The surface this antibody Fv covers on its target, a DUF3889 domain-containing protein from Paenibacillaceae, comprises one face of a helix, a short strand and the loops around them. It mixes greasy side chains with polar and charged ones.

Target sequence: MLWICCLSILASTAFARHPEPEPSYAKWGNMAVQETMKRYGFPIIDYLHVGRTYISARKAEEKFKLWLRKPDGKEFGVYVTIRFDPVTDRVETIGFEETNR

Starting design: VH: DVQLQESGPSLVKPSQTLSLTCSVTGDSKSNLFWSWIRKFPGNRLEYMGFVFFGELTFYNPSLKSRISITRDTSKNQYYLDLNSVTTEDTATYYCANLYLDYWGQGTLVTVSA VL: DIVLTQSPATLSVTPGNSVSLSCRASQSVNLSLHWYQQKSHESPRLLIKYASTLESGIPSRFSGSGSGTDFTLSINSVETEDFGMYFCQQQYSLPYTFGGGTKLEIK

Co-folded model of the target and the binder:
Amino acid sequence: MLWICCLSILASTAFARHPEPEPSYAKWGNMAVQETMKRYGFPIIDYLHVGRTYISARKAEEKFKLWLRKPDGKEFGVYVTIRFDPVTDRVETIGFEETNR
Amino acid sequence: DVQLQESGPSLVKPSQTLSLTCSVTGDSKSNLFWSWIRKFPGNRLEYMGFVFFGELTFYNPSLKSRISITRDTSKNQYYLDLNSVTTEDTATYYCANLYLDYWGQGTLVTVSA
Amino acid sequence: DIVLTQSPATLSVTPGNSVSLSCRASQSVNLSLHWYQQKSHESPRLLIKYASTLESGIPSRFSGSGSGTDFTLSINSVETEDFGMYFCQQQYSLPYTFGGGTKLEIK
Repeated sequence: MLWICCLSILASTAFARHPEPEPSYAKWGNMAVQETMKRYGFPIIDYLHVGRTYISARKAEEKFKLWLRKPDGKEFGVYVTIRFDPVTDRVETIGFEETNR
Repeated sequence: DVQLQESGPSLVKPSQTLSLTCSVTGDSKSNLFWSWIRKFPGNRLEYMGFVFFGELTFYNPSLKSRISITRDTSKNQYYLDLNSVTTEDTATYYCANLYLDYWGQGTLVTVSA
Repeated sequence: DIVLTQSPATLSVTPGNSVSLSCRASQSVNLSLHWYQQKSHESPRLLIKYASTLESGIPSRFSGSGSGTDFTLSINSVETEDFGMYFCQQQYSLPYTFGGGTKLEIK
């Protein structure tokens, strides 16, 4: 009897499984992941959103750090910097900088 | 090695939500990103989307915001929720990693009144 | 979306003979084109990654070639275990897409 009531509660929480919003940087994070996969071809094993920096009213950067693993097991980091116009979201450049940290 | 296993109902009625679970075992260090793929009758494969770290998601626009992919960090599991299903959502559903080199066995879900 | 067109839809072959399967992309995917085999009641198995790189554990009779928009999977001396579906798949642009498949069947 009582465990039937618990199942009702679990069904209600299942509907709450639809968390709505992606983070505001999700578009740029997806781009960073996709462009890194294209460029390197190694598995991405970790991810960090470093942040957004405004350079001017029409120029901003989104920066991410991705960790990659080579076939020999060695790992390295890549900073991915997406420069864009924050008014239009038009991408200007995508830069890559490798790091051991 | 990584192993993936889908679980959930095999029969869902139209207008309901299809909810599936992917359980991951083996190398937990590579449990950073999870994909769902489905195969329709007639052998057409569709990439549905991914979740990466529970922060980043991509959903195929073809699913019209009906899709949600989420992760339970404590259970090494991730989930597919597909809302408002119709008979056209009848397919075999697979979980896989982002690179699609590890796949689960697949689970057939039939949407029928 | 990038459309991948596979041909032929069905390919009948006597074991021991060699075959080539075609995949054409609606726009360049550079080398981000992968080949999968799917036998009845099994999940897809990665054969070739990045157009031409043989996945570990896959027999050397399988090979891939191409870049940009035109890709080929070749199977030298087809064995009975090779019959099934073959799919190409691109990971150049989201959403990732699959070709319609080629069925390899015994003649």

Every structure and binding outcome here is computed, and none is measured. H: and L: mark the antibody's heavy and light chains, each numbered sequentially, while residues without a prefix belong to the target. Each step changes the running best, initially the starting design, and is compared with it.

What does L:p.Tyr96Asp do in CDR-L3, where the tyrosine grazes Met37?

Result: The modelled interface deteriorates, and the change is dropped. No reliable pose emerges, perhaps because a charged carboxylate suits the greasy surroundings of Met37 poorly.

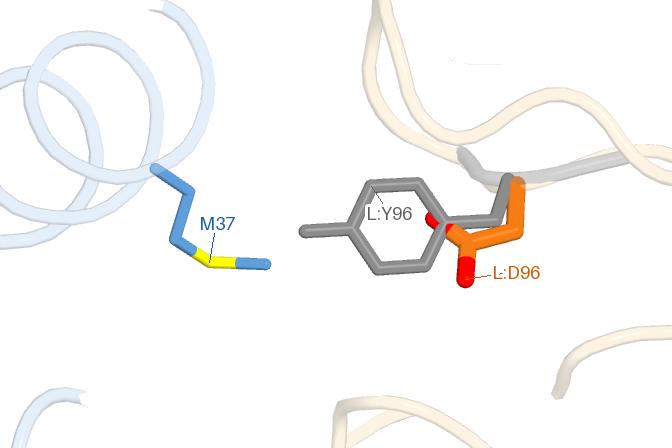
L:p.Tyr96Asp near Met37, with the variant laid onto the earlier pose, the old side chain gray, the new one orange and target residues blue. Here and below, any dashes link polar atoms that lie close in one sampled model; only those that persist from model to model count as bonds in the text.

How does H:p.Phe58Met fare in CDR-H2, where the ring only brushes Asn30?

Result: Predicted affinity holds about level, so phenylalanine stays. Methionine brushes Asn30 too, and so light a contact apparently accepts either hydrophobic side chain.

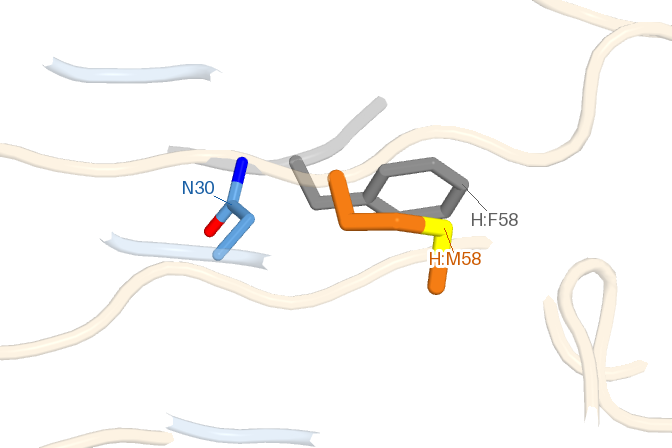
H:p.Phe58Met beside Asn30.

What follows from L:p.Leu94Phe, which replaces a CDR-L3 leucine resting on Gln34?

Result: The modelled interface improves, giving a new running best. The ring hardly reaches Gln34, and L:Tyr92 loses its backbone hydrogen bond to Lys38. However, H:Phe58 now settles against Asn30 and Val33, and H:Phe33 against Ile45, so the benefit seems indirect.

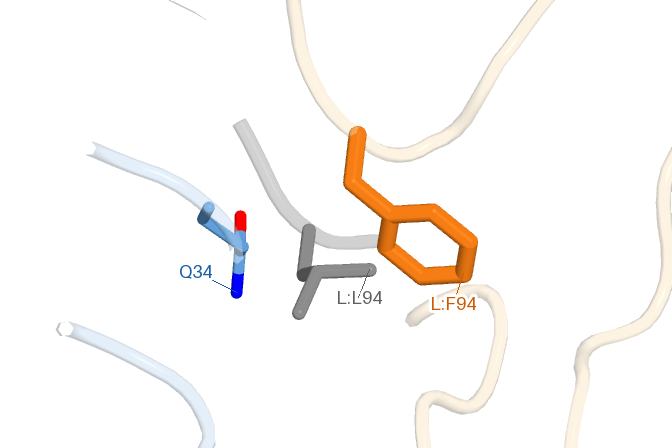
L:p.Leu94Phe beside Gln34.

What about H:p.Leu56Phe, at the CDR-H2 leucine lying against Ala26, Gly29 and Tyr47?

Result: Predicted affinity decreases, and leucine stays. The ring adds Tyr25, Asn30 and Val33 to its contacts, but H:Phe33 leaves Ile45 and L:Tyr50 leaves Gly41. Extra bulk against the helix probably displaces packing elsewhere.

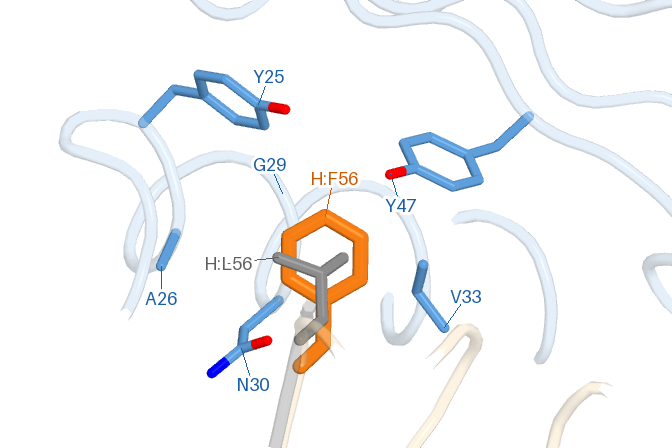
H:p.Leu56Phe among Tyr25, Ala26, Gly29, Asn30, Val33 and Tyr47.

What happens with H:p.Phe52Trp and H:p.Tyr99Val together? The CDR-H2 phenylalanine contacts Val33, Ile44 and Tyr47, while the CDR-H3 tyrosine lies on Met37 and Pro43 and hydrogen-bonds to the Ile44 backbone.

Result: The modelled interface deteriorates sharply, and neither change is kept. The pose becomes uncertain. Tryptophan may crowd its site, and valine cannot make the tyrosine's side-chain hydrogen bond, but the effects cannot be separated.

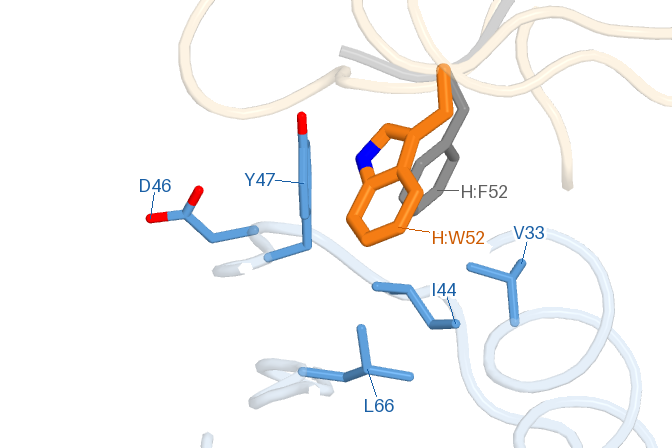
H:p.Phe52Trp with Val33, Ile44, Asp46, Tyr47 and Leu66.

How does H:p.Phe53Ile affect CDR-H2, where the ring lies along the strand at Ile45, Asp46 and Tyr47?

Result: Predicted affinity decreases steeply, so the ring remains. There is no dependable pose, suggesting that hydrophobicity alone is insufficient and that a flat ring fits this strand better than a branched chain.

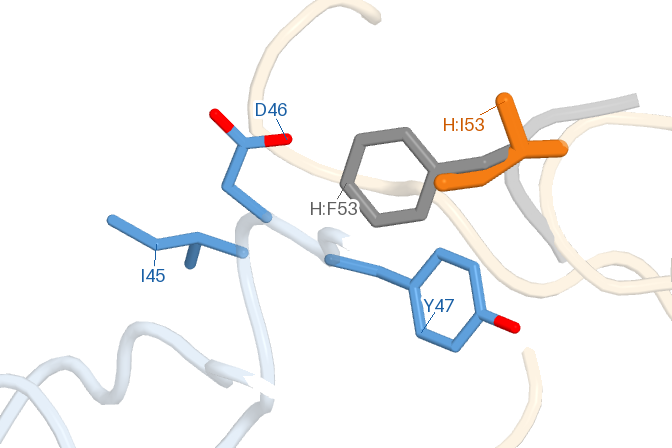
H:p.Phe53Ile along Ile45, Asp46 and Tyr47.

What comes of L:p.Ser32Asp, at a CDR-L1 serine just within reach of Gly41?

Result: A large decrease in predicted affinity rules it out. The complex cannot be placed with confidence. The faint original contact explains little, though burying a charge beside a glycine could be costly.

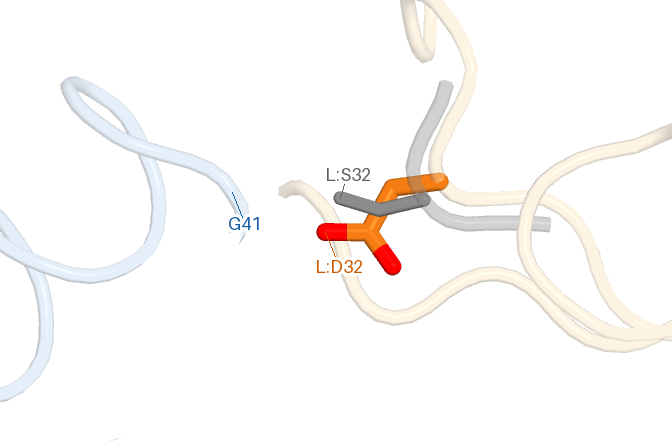
L:p.Ser32Asp near Gly41.

And H:p.Phe33Trp with H:p.Leu56Glu? The CDR-H1 phenylalanine touches Ile44 and Ile45, and the leucine covers Ala26, Gly29 and Tyr47.

Result: The modelled interface deteriorates badly, and both are discarded. No trustworthy pose remains. A larger ring near the strand, a charge on a nonpolar patch, or both could be responsible.

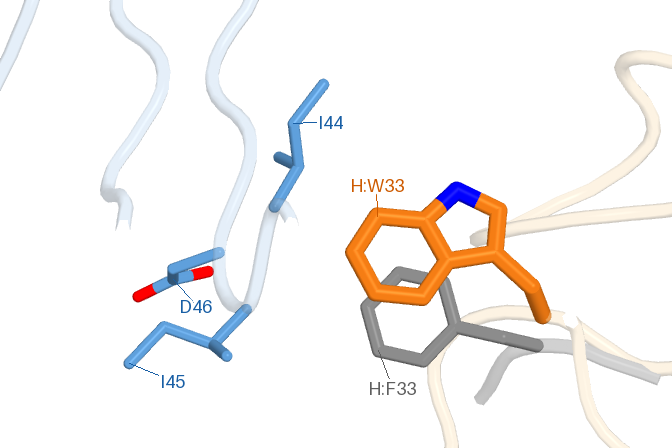
H:p.Phe33Trp near Ile44, Ile45 and Asp46, with the variant laid onto the earlier pose.

What is the effect of L:p.Tyr92Leu, where the CDR-L3 tyrosine leans on Lys38?

Result: Predicted affinity increases, and this becomes the running best. Leucine keeps the Lys38 contact and L:Ser93 joins it, although some heavy-chain packing on Met37, Ile44 and Ile45 is lost. A smaller side chain may let the loop sit closer to the lysine.

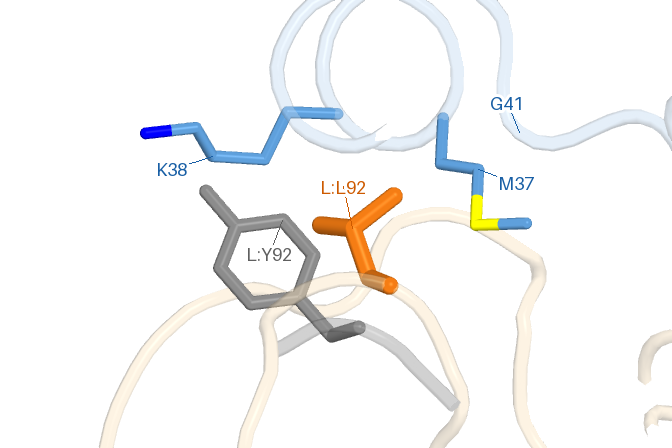
L:p.Tyr92Leu with Met37, Lys38 and Gly41.

How do H:p.Phe53Arg and H:p.Thr57Ser fare as a pair in CDR-H2? The ring now rests on Tyr47, and the threonine hydrogen-bonds to Glu22 and, through a backbone interaction, to Asn30.

Result: The modelled interface deteriorates, so neither is adopted. Arginine stays on Tyr47 and forms a salt bridge with Asp46, while serine keeps the Asn30 bond but loses Glu22. The new charge pair evidently falls short of offsetting the losses, which cannot be assigned to one change.

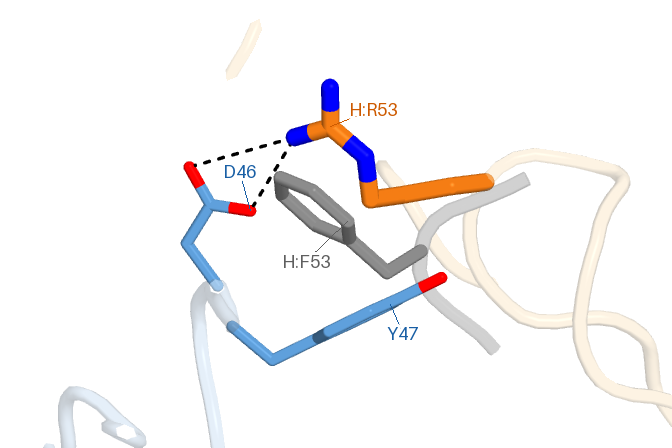
H:p.Phe53Arg with Asp46 and Tyr47, the old binder laid onto the new pose.

What does H:p.Gly54Ser do at a CDR-H2 glycine with no lasting target contact?

Result: Predicted affinity decreases, and glycine is retained. Serine finds no steady partner either; H:Tyr99 regains Met37 while L:Ser93 loses Lys38. The contacts offer no clear explanation, but the loop may need glycine's backbone freedom.

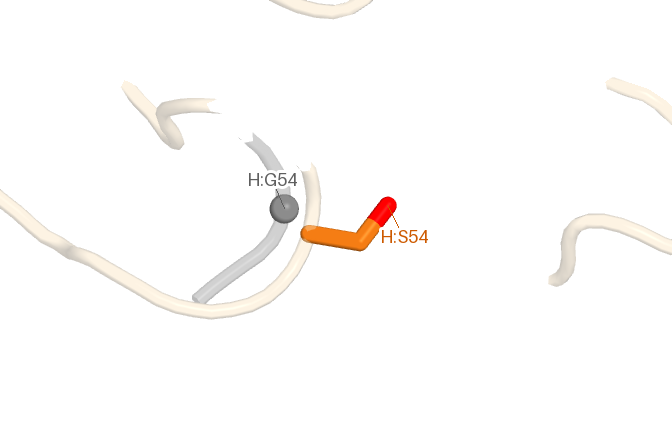
H:p.Gly54Ser, with no target residue close enough to draw.

What about H:p.Phe52Thr with H:p.Leu56Met, replacing the ring on Val33, Ile44 and Tyr47 and the leucine on Ala26, Gly29 and Tyr47?

Result: The modelled interface deteriorates severely, leaving the running best in place. No convincing pose appears. Both changes disturb the packing around Tyr47, so either might be the cause.

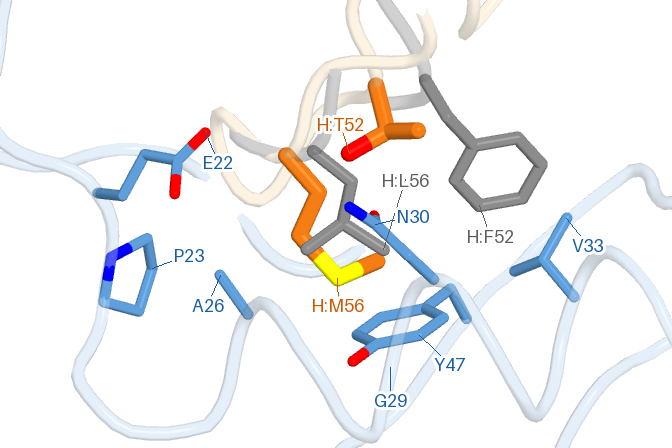
H:p.Phe52Thr and H:p.Leu56Met with Ala26, Gly29, Asn30, Val33 and Tyr47.

What does H:p.Leu56Met do alone, at that same contact with Ala26, Gly29 and Tyr47?

Result: Predicted affinity again decreases greatly, and the change is rejected. Methionine keeps those contacts and adds Asn30, so they do not account for the loss; leucine's compact shape may simply fit best. This change could explain the previous step by itself, leaving the threonine's effect unknown.

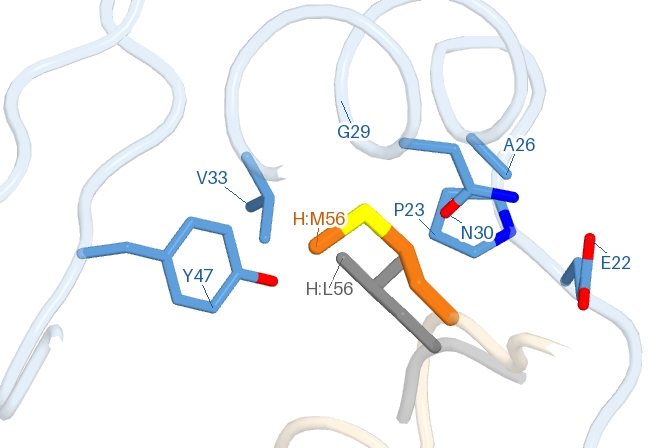
H:p.Leu56Met with Ala26, Gly29, Asn30, Val33 and Tyr47.

How does H:p.Tyr99Met fare, given that the tyrosine lies on Pro43 and hydrogen-bonds to the Ile44 backbone?

Result: The modelled interface deteriorates markedly, so tyrosine stays. Methionine holds on to Pro43 but loses the hydrogen bond. That bond probably anchors CDR-H3, which also fits the earlier pair containing valine here.

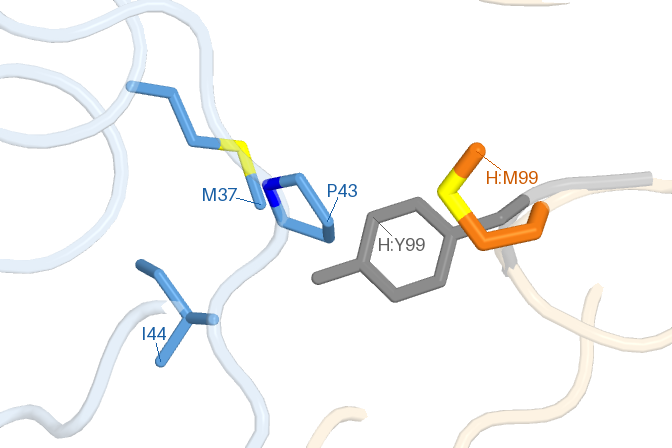
H:p.Tyr99Met with Met37, Pro43 and Ile44.

What follows from H:p.Thr57Lys with L:p.Leu92Tyr? The threonine bonds to Glu22 and Asn30, and the leucine sits against Lys38.

Result: Predicted affinity is essentially unchanged, and the pair is not carried forward. Lysine keeps the backbone bond to Asn30 but merely rests against Glu22, while tyrosine contacts Lys38 and L:Ser93 lets go. Since leucine outperformed tyrosine earlier, opposing effects may be cancelling.

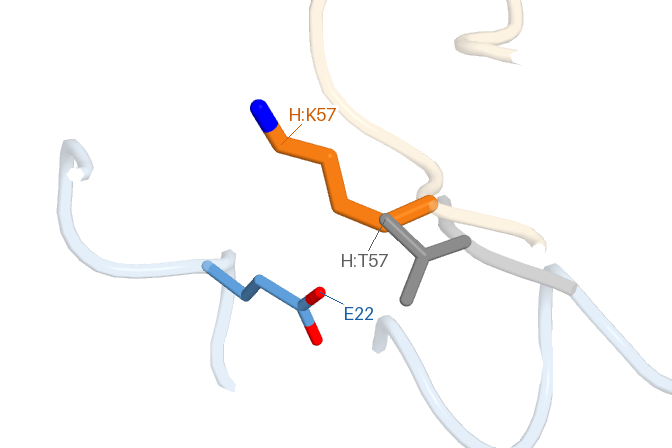
H:p.Thr57Lys beside Glu22.

What is the effect of H:p.Leu98Met, at a CDR-H3 leucine that now only skims Met37?

Result: The modelled interface improves, and methionine enters the running best. It makes no steady target contact itself, but neighboring H:Tyr99 returns to Met37. The flexible chain may give the tyrosine room to settle.

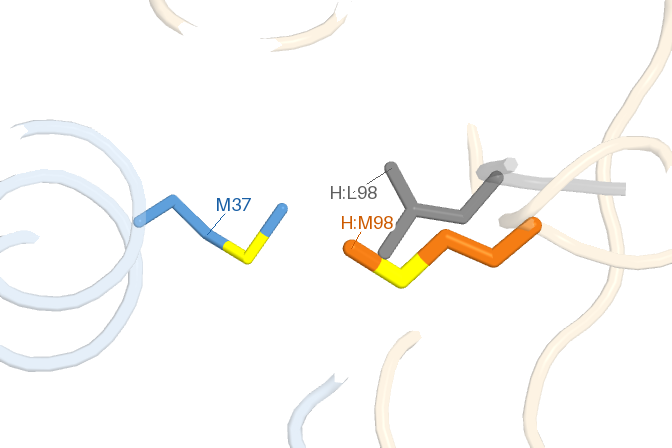
H:p.Leu98Met near Met37.

What happens when H:p.Phe33Ala joins L:p.Leu92Ser, replacing a ring on Ile45 and a leucine on Lys38?

Result: Predicted affinity increases, and both changes are kept. Alanine has no steady contact, and serine lightly touches Gln34, Met37 and Lys38. Meanwhile H:Met98 reaches Met37, L:Asn30 hydrogen-bonds to the Lys38 backbone, and L:Tyr50 shifts from Pro43 to Phe42. Less bulk may let neighbors approach, though neither change can be credited alone.

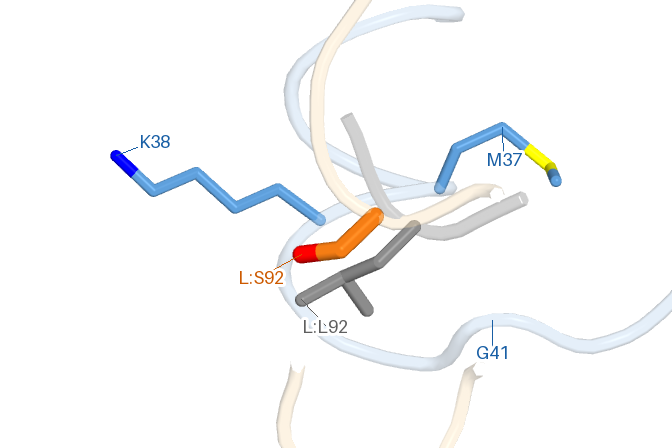
L:p.Leu92Ser with Met37, Lys38 and Gly41.

And H:p.Phe58Asn, where the ring now spreads over Asn30, Val33 and Gln34?

Result: The modelled interface deteriorates, and phenylalanine is retained. Asparagine hydrogen-bonds to Asn30 and Gln34 but abandons Val33, and the bond from L:Asn30 to Lys38 disappears. Nonpolar cover seems more valuable here than added polar bonds, consistent with methionine being tolerated earlier.

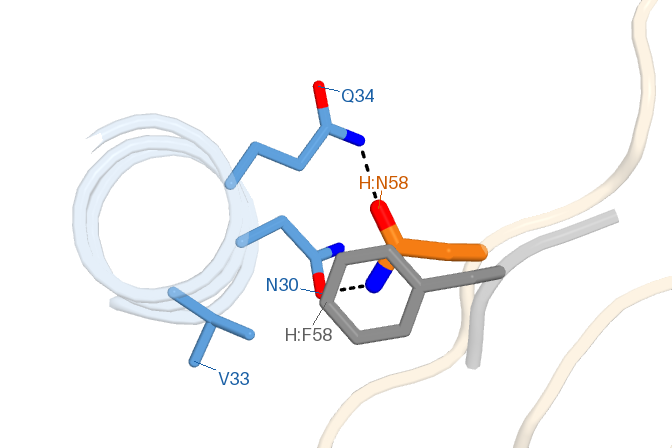
H:p.Phe58Asn with Asn30, Val33 and Gln34.

The best design overall carries H:p.Phe33Ala, H:p.Leu98Met, L:p.Tyr92Ser and L:p.Leu94Phe. Its predicted affinity is far above that of the start, and its interface is modelled with confidence.

Final design: VH: DVQLQESGPSLVKPSQTLSLTCSVTGDSKSNLAWSWIRKFPGNRLEYMGFVFFGELTFYNPSLKSRISITRDTSKNQYYLDLNSVTTEDTATYYCANMYLDYWGQGTLVTVSA VL: DIVLTQSPATLSVTPGNSVSLSCRASQSVNLSLHWYQQKSHESPRLLIKYASTLESGIPSRFSGSGSGTDFTLSINSVETEDFGMYFCQQQSSFPYTFGGGTKLEIK

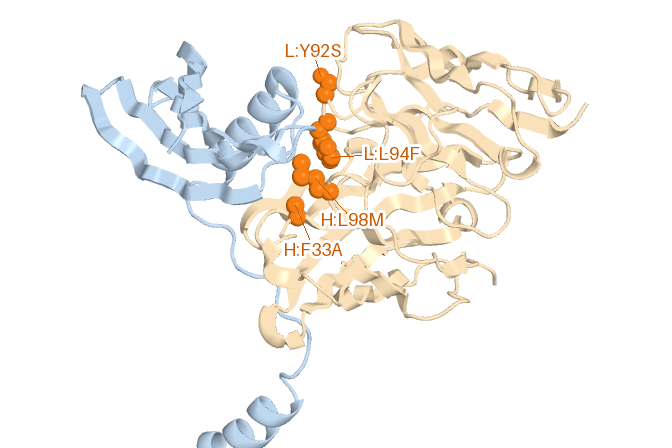
The whole final complex, with the target pale blue, the binder pale orange and side chains that differ from the start as orange spheres.

What does this target want from a binder?

The predictions favor a largely hydrophobic CDR-H2 spanning helix and strand: H:Phe52 on Val33, Ile44 and Tyr47, flat H:Phe53 along the strand, compact H:Leu56 against Ala26 and Gly29, and H:Phe58 over Asn30, Val33 and Gln34, with glycine kept at H:54. In CDR-H3 they favor H:Tyr99, for its ring and its bond to the Ile44 backbone, beside flexible H:Met98 on Met37. Phenylalanine at L:94 and small residues at H:33 and L:92, the latter tested as a pair, appear to help neighbors settle. H:Glu55, bonded to Tyr25 and Tyr47, and framework H:Asp81, paired with Arg17, add polar contacts but are never varied.

The predictions argue against aspartate at L:32 or L:96, phenylalanine or methionine at H:56, and trading the aromatic packing at H:53, H:58 or H:99 for other contacts. Extra contacts, even hydrogen bonds and salt bridges, do not by themselves raise predicted affinity.